# Fitting a nanobody to a Paracoccaceae carrier domain

A leucine sits exposed on a helix of our target, a carrier domain-containing protein from Paracoccaceae, with hydrophobic neighbours and a cluster of acidic side chains nearby. This is the surface our nanobody faces.

Target sequence: MTALIETELFQFLRAQVVQRSRAPAERVTPDAKLSDLGMQSIDAVLLCGEIEDRFEVEIDPSEIFEHETVGDFAQSVLGRLAA

Starting nanobody: QVQLVESGGGLVQPGGSLRLSCAASGFTDGIAVMAWFRQAPGKEREGVSWLRIKGGRKTYVDSVKDRFTISRHNANNTVYLQMNMLKPEDTAIYYCAAYVRYYEGGYPNYDEYWGQGTQVTVSS

In silico complex, binder last:
């Protein structure tokens, strides 16, 4: 099963969201909205920076606000990972 | 000792410009993000612009996009906020902030450092 939640990216993303917000890990699911998890703009900037460093990808933090859910954002990032 | 010192605030008419400076000193660990926040009277402090030091990526809140520009002088660790087309709504105390990464339990976290703020007043 290669579901999104089993990817290294999603697991890393969830850990960062938990660290930056007070949401328990159980609430950071693919259909969760980042705005509902208590994430502010600075949190988005920091989160994107950590993903860029970990996965060697470029992310404009404004992109995170274009997605409704954590899963949609994660899928967008997965599409950019080096082949 | 780490220190952030803002300067460049003042009184300006609507449509005017100001350039804020934030001089960072004493940071032996690299700064991950430098940012500008502002707090208007009776309101909560809000983010204005962020600069990620690695890569130089700049981010702005929508209300200041195309009017404000964040930039950095590499040689002396100074960050600027060029504010053009100023409006009365931009009146606030502007704070410089620096985010320094550290690891806790194998995960990145951040120490936050703040300057004392500089007043910007946009009024006729």
């Amino acid at each position: 099963m290669t579901a999104l939640i089993e990817t290294e990216l999603f697991q890393f993303l969830r850990a960062q969201v938990v660290q930056r917000s007070r949401a328990p890990a159980e609430r950071v699911t693919p259909d969760a909205k980042l705005s509902d998890l208590g994430m502010q703009s600075i949190d988005a900037v920091l989160l994107c920076g950590e993903i860029e460093d970990r996965f060697e990808v470029e992310i404009d933090p404004s992109e995170i606000f274009e997605h409704e859910t954590v899963g949609d954002f994660a899928q967008s990032v997965l599409g950019r990972l080096a082949a | 000792q780490v220190q952030l010192v803002e300067s460049g605030g003042g009184l300006v008419q609507p449509g005017g410009s100001l350039r804020l400076s934030c001089a960072a000193s004493g940071f032996t660990d690299g700064i991950a993000v430098m940012a500008w926040f502002r707090q208007a009277p009776g309101k909560e402090r809000e983010g204005v612009s962020w600069l990620r030091i690695k890569g130089g990526r700049k981010t702005y809140v929508d209300s200041v996009k195309d009017r404000f520009t964040i930039s950095r002088h590499n040689a002396n660790n100074t960050v600027y906020l060029q504010m053009n087309m100023l409006k009365p709504e931009d009146t606030a105390i502007y704070y410089c902030a620096a985010y320094v990464r550290y690891y806790e339990g194998g995960y990145p976290n951040y120490d936050e450092y703040w300057g004392q703020g500089t007043q910007v007043t946009v009024s006729s």

Every structure and every shift in binding described here is a computer prediction, with no measurement behind it. Numbering runs sequentially along each chain and follows no antibody scheme.

The leucine is target L46, and binder V33, Y99 and Y110 initially rest against it. The binder's CDR2 loop pairs R52, K54 and R57 with the target acids E52 and D53, while R101 in CDR3 pairs with target E50 and D53. Each mutant is compared with its parent, the best design so far.

## G55R

The predicted effect of G55R, in CDR2, is neutral. Glycine has no stable contact, whereas arginine forms salt bridges with target E52 and D53 and a hydrogen bond to the E52 backbone. Binder R57 and T59 lose some packing, which may cancel the gain.

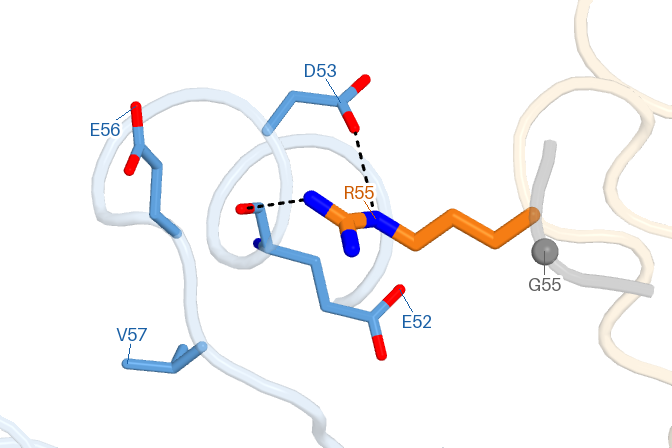
G55R near target E52 and D53, with the old side chain in gray, the new one in orange and target residues in blue. Here and below, any dashes link polar atoms that lie close in one sampled model; only those that persist from model to model count as bonds in the text.

## Y99A and Y107W

Together, the CDR3 changes Y99A and Y107W have a negative predicted effect. Alanine keeps tyrosine's contact with target L46 but loses I42, while tryptophan adds target F12 to the existing A15 contact. Lost hydrophobic coverage at 99 is a plausible cost, though neither change is tested alone.

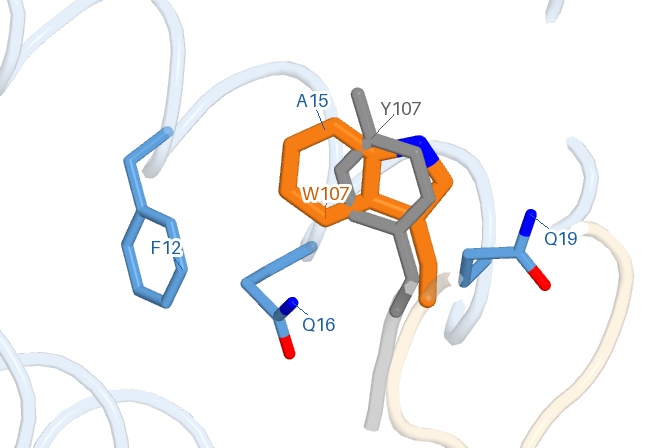
Y107W beside target F12 and A15.

## T59S

T59S comes out neutral in the prediction. This CDR2 threonine lies against target V45, and serine, a methyl group smaller, only grazes V45 and P61. That bit of packing seems to contribute little.

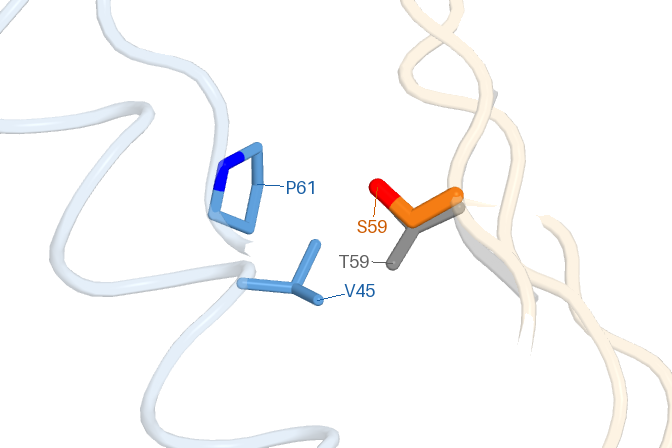
T59S with target V45 and P61.

## Y110R

For Y110R, the predicted effect is strongly negative. Tyrosine covers target L46 and hydrogen bonds to E50, but the arginine mutant cannot be placed reliably on the target. A charged group may be poorly suited to lying over the leucine, even with an acid nearby.

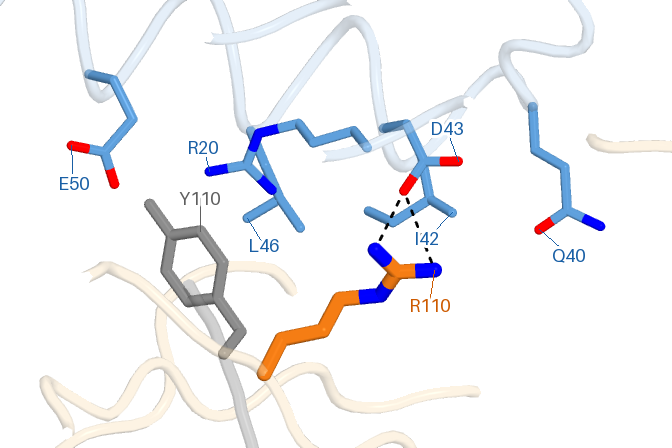
Y110R among target R20, L46 and E50.

## R52S

R52S has a negative predicted effect. The binder's arginine bridges to target E52 and D53 and hydrogen bonds to the G49 backbone, while serine merely brushes V45. It probably lacks both the reach and the charge for this acidic patch.

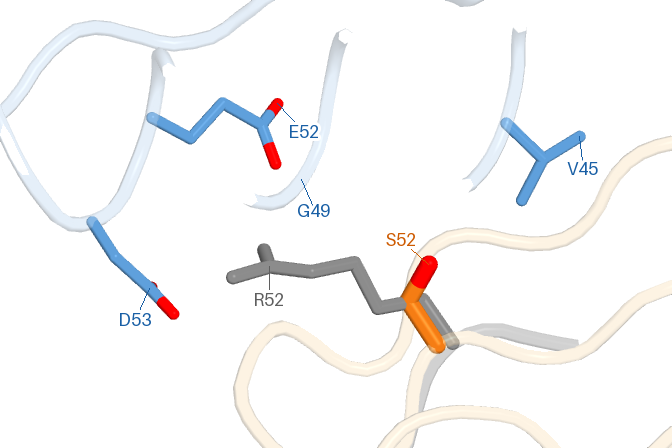
R52S facing target G49, E52 and D53.

## Y110F

With Y110F the predicted effect is positive, and this mutant becomes the parent. Removing the hydroxyl sacrifices the hydrogen bond to target E50, yet the ring still lies against L46 and E50. Elsewhere, binder P108 gains contacts with target F12 and Q16, and binder E112 pairs with target R20. A partly buried hydroxyl must shed water, and its hydrogen bond may not have repaid that cost.

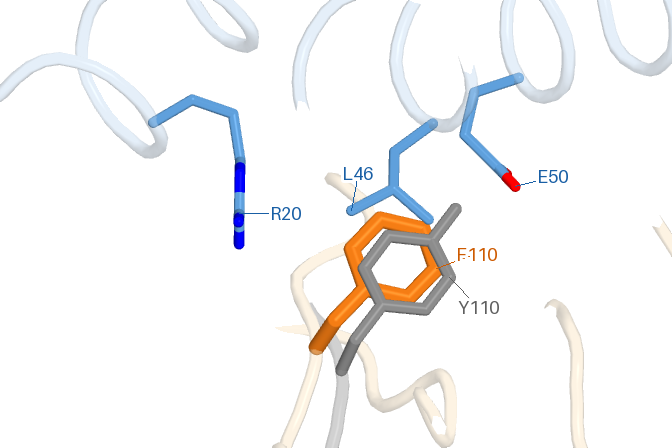
Y110F with target R20, L46 and E50.

## Y99V

The prediction for Y99V is strongly negative. Tyrosine spans target I42 and L46, and with valine no dependable binding arrangement emerges. Hydrophobicity alone seems insufficient here. A need for the ring's reach would also fit the earlier mutant containing Y99A.

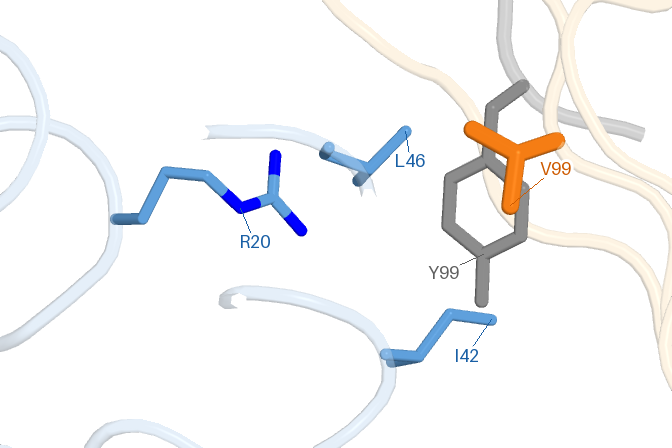
Y99V near target I42 and L46.

## Y107G

Y107G carries a negative predicted effect. Tyrosine leans on target F12 and A15, whereas glycine holds no lasting contact, and neighbouring binder P108 loses its F12 packing and Q16 hydrogen bond. The ring may help seat this whole stretch of CDR3.

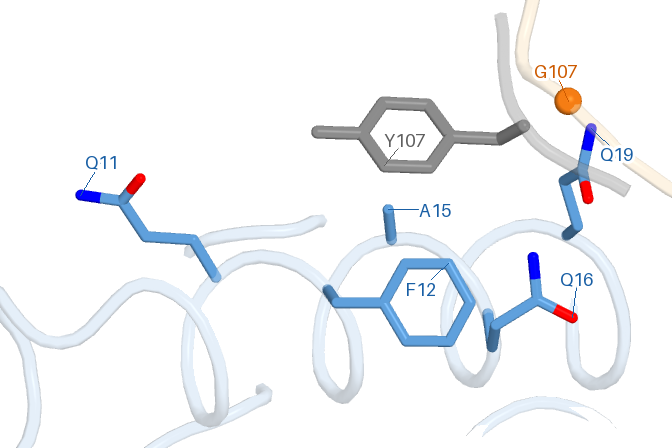
Y107G beside target F12, A15 and Q16.

## N109S

For N109S, the predicted effect is neutral. Asparagine rests against target Q19, and serine hydrogen bonds to it instead. One small polar residue apparently serves as well as the other, and the parent keeps N109.

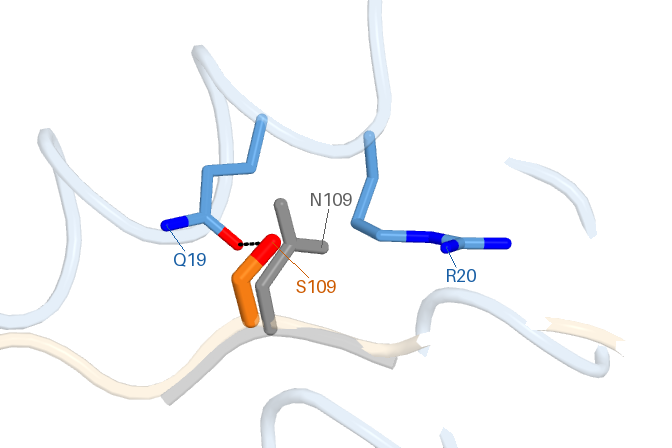
N109S near target Q19 and R20.

## P108V

The predicted effect of P108V is negative. Proline touches target F12, Q16 and E50, with a backbone hydrogen bond to Q16, but valine retains only E50. Binder R101 also loses its salt bridge to target D53. Proline's rigid ring may hold the loop in a shape that suits this pose.

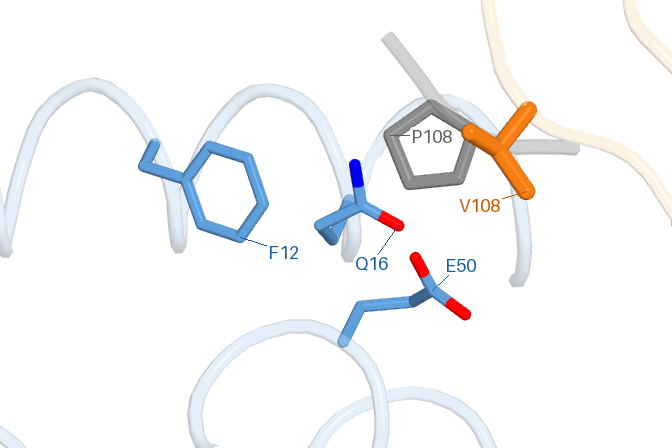
P108V with target F12, Q16 and E50.

## R101E and F110Q

Combining R101E with F110Q gives a positive predicted effect, and both changes pass into the new parent. Binder residue 101 trades salt bridges with target E50 and D53 for one with R20, although its negative charge remains close to E50. Glutamine at 110 keeps phenylalanine's contact with target L46 but loses E50.

The nanobody also shifts. Binder R52 switches from target E52 to E50, binder T59 hydrogen bonds to target D60, and binder Y107 now lies against target Q19 and R22. The new pose may match charges better overall, but the credit cannot be divided between the two changes.

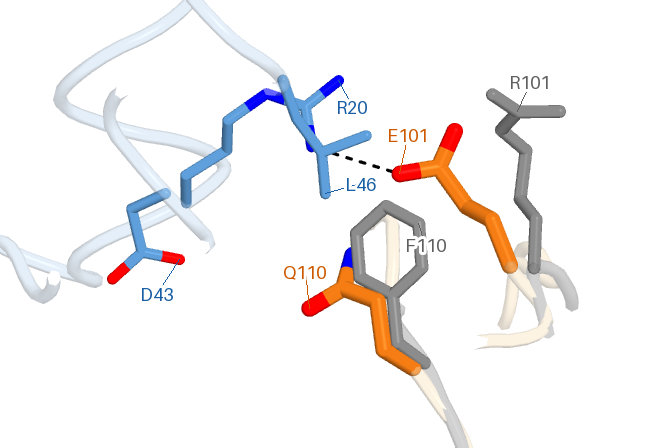
R101E and F110Q near target R20, D43 and L46, with the old binder laid onto the new pose.

## P108V in the shifted pose

On this parent, P108V has a neutral predicted effect. Proline now touches target Q19 and R20, with a backbone hydrogen bond to R22. Valine keeps R20 and bonds backbone to backbone with Q19, which seems a fair exchange. The same change can fare differently once its surroundings move.

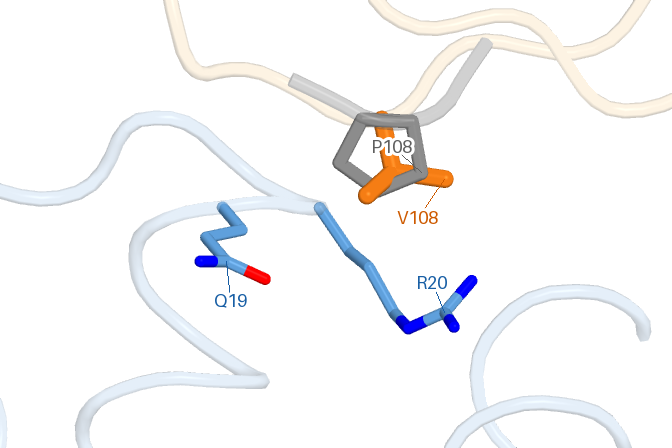
P108V beside target Q19 and R20.

## G55R and Y107G

Pairing G55R with Y107G is neutral in the prediction. Previously unengaged, position 55 gains a salt bridge to target D53, while position 107 lets go of Q19 and R22. A gain in one loop may offset a loss in the other, and the parent stays.

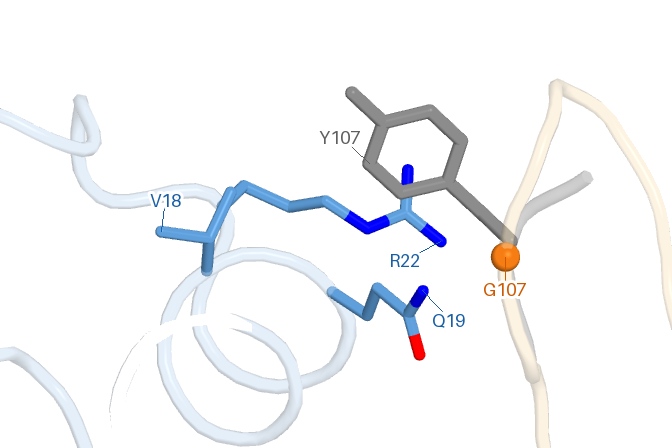
Y107G with target V18, Q19 and R22.

## Y107G and P108V

When Y107G accompanies P108V, the predicted effect is negative. Glycine only skims target Q19 and R22, where tyrosine sat, and valine engages Q19 without proline's R20 and R22 contacts. Since P108V alone is tolerated here, the missing tyrosine or a doubly loosened loop is the likely cost.

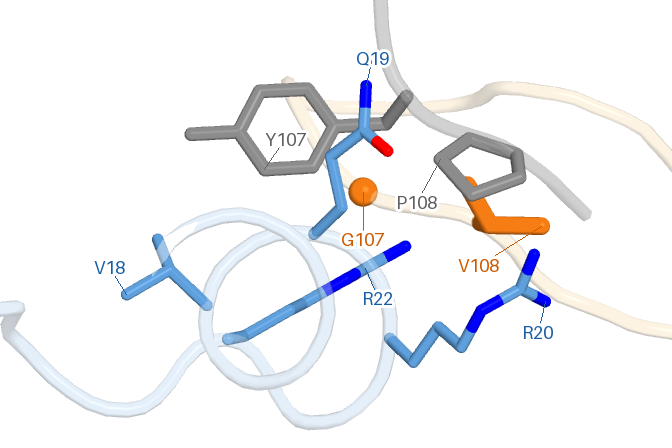
Y107G and P108V near target Q19, R20 and R22.

## E104S and Y107G

E104S plus Y107G yields a negative predicted effect. Neither glutamate nor serine at binder position 104 consistently reaches the target. The visible loss is tyrosine's packing against target Q19 and R22, and a new hydrogen bond from binder K65 to target S62 apparently fails to compensate.

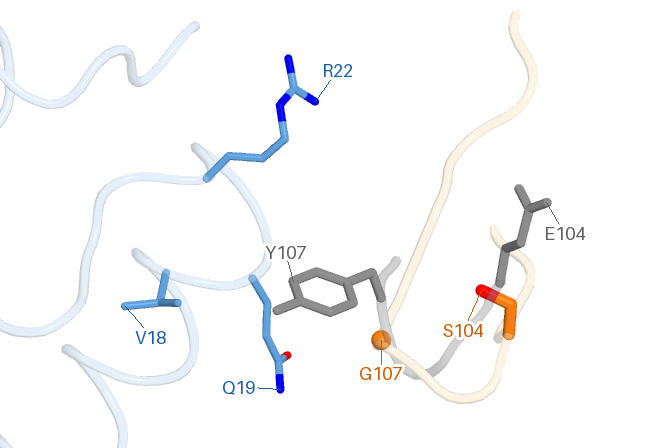
E104S and Y107G with target V18, Q19 and R22.

## Y107G and D111T

The predicted effect of Y107G with D111T is negative. Binder position 111 has no persistent target contact before or after, so contacts say little about its role. Glycine again gives up target Q19 and R22, making the lost ring a reasonable suspect.

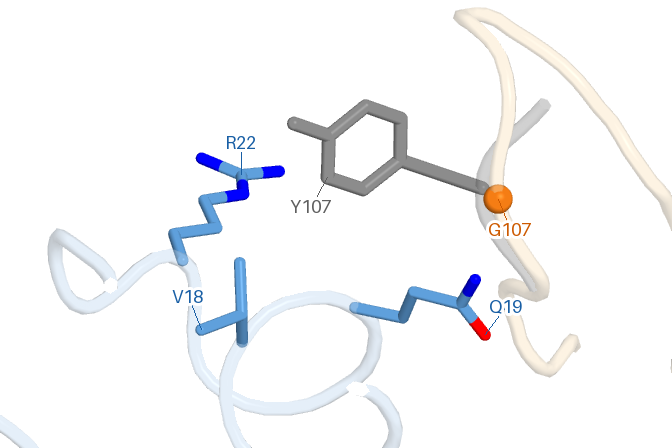
Y107G alongside target V18, Q19 and R22.

## The resulting design: R101E and Y110Q

The best design carries R101E and Y110Q, the latter reached by way of Y110F. Relative to the start, the predicted effect is strongly positive, though confidence in the modelled interface is only moderate.

Final sequence: QVQLVESGGGLVQPGGSLRLSCAASGFTDGIAVMAWFRQAPGKEREGVSWLRIKGGRKTYVDSVKDRFTISRHNANNTVYLQMNMLKPEDTAIYYCAAYVEYYEGGYPNQDEYWGQGTQVTVSS

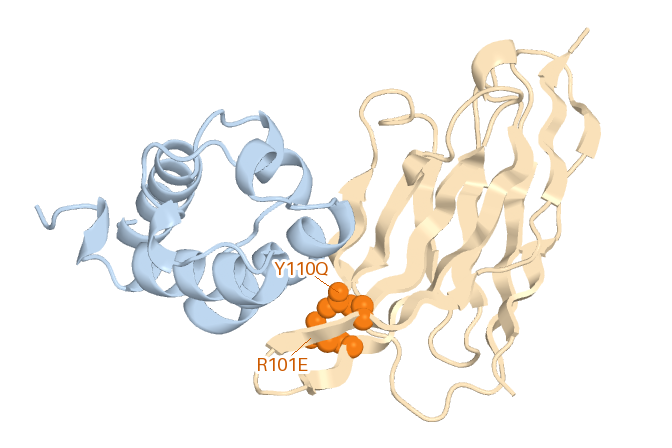
The whole final complex, with the target in pale blue, the binder in pale orange and the changed side chains E101 and Q110 as orange spheres.

## What this target wants

The predictions favor positive CDR2 side chains facing the target's acids, with binder R52, K54 and R57 serving target E50, E52 and D53. Shortening R52 to serine is costly, while an extra arginine at 55 brings no clear gain.

Over target I42, V45 and L46, they favor a mostly hydrophobic cover from binder V33, W50 and Y99, with a large side chain at 99. Position 110 does best uncharged, either as phenylalanine or as glutamine combined with E101, which pairs with target R20.

Toward target Q19 and R22, the predictions favor keeping the binder's Y107 ring, with proline the safer neighbour at 108 across both poses. The changes to avoid most are arginine at 110 and valine at 99, followed by serine at 52 and glycine at 107.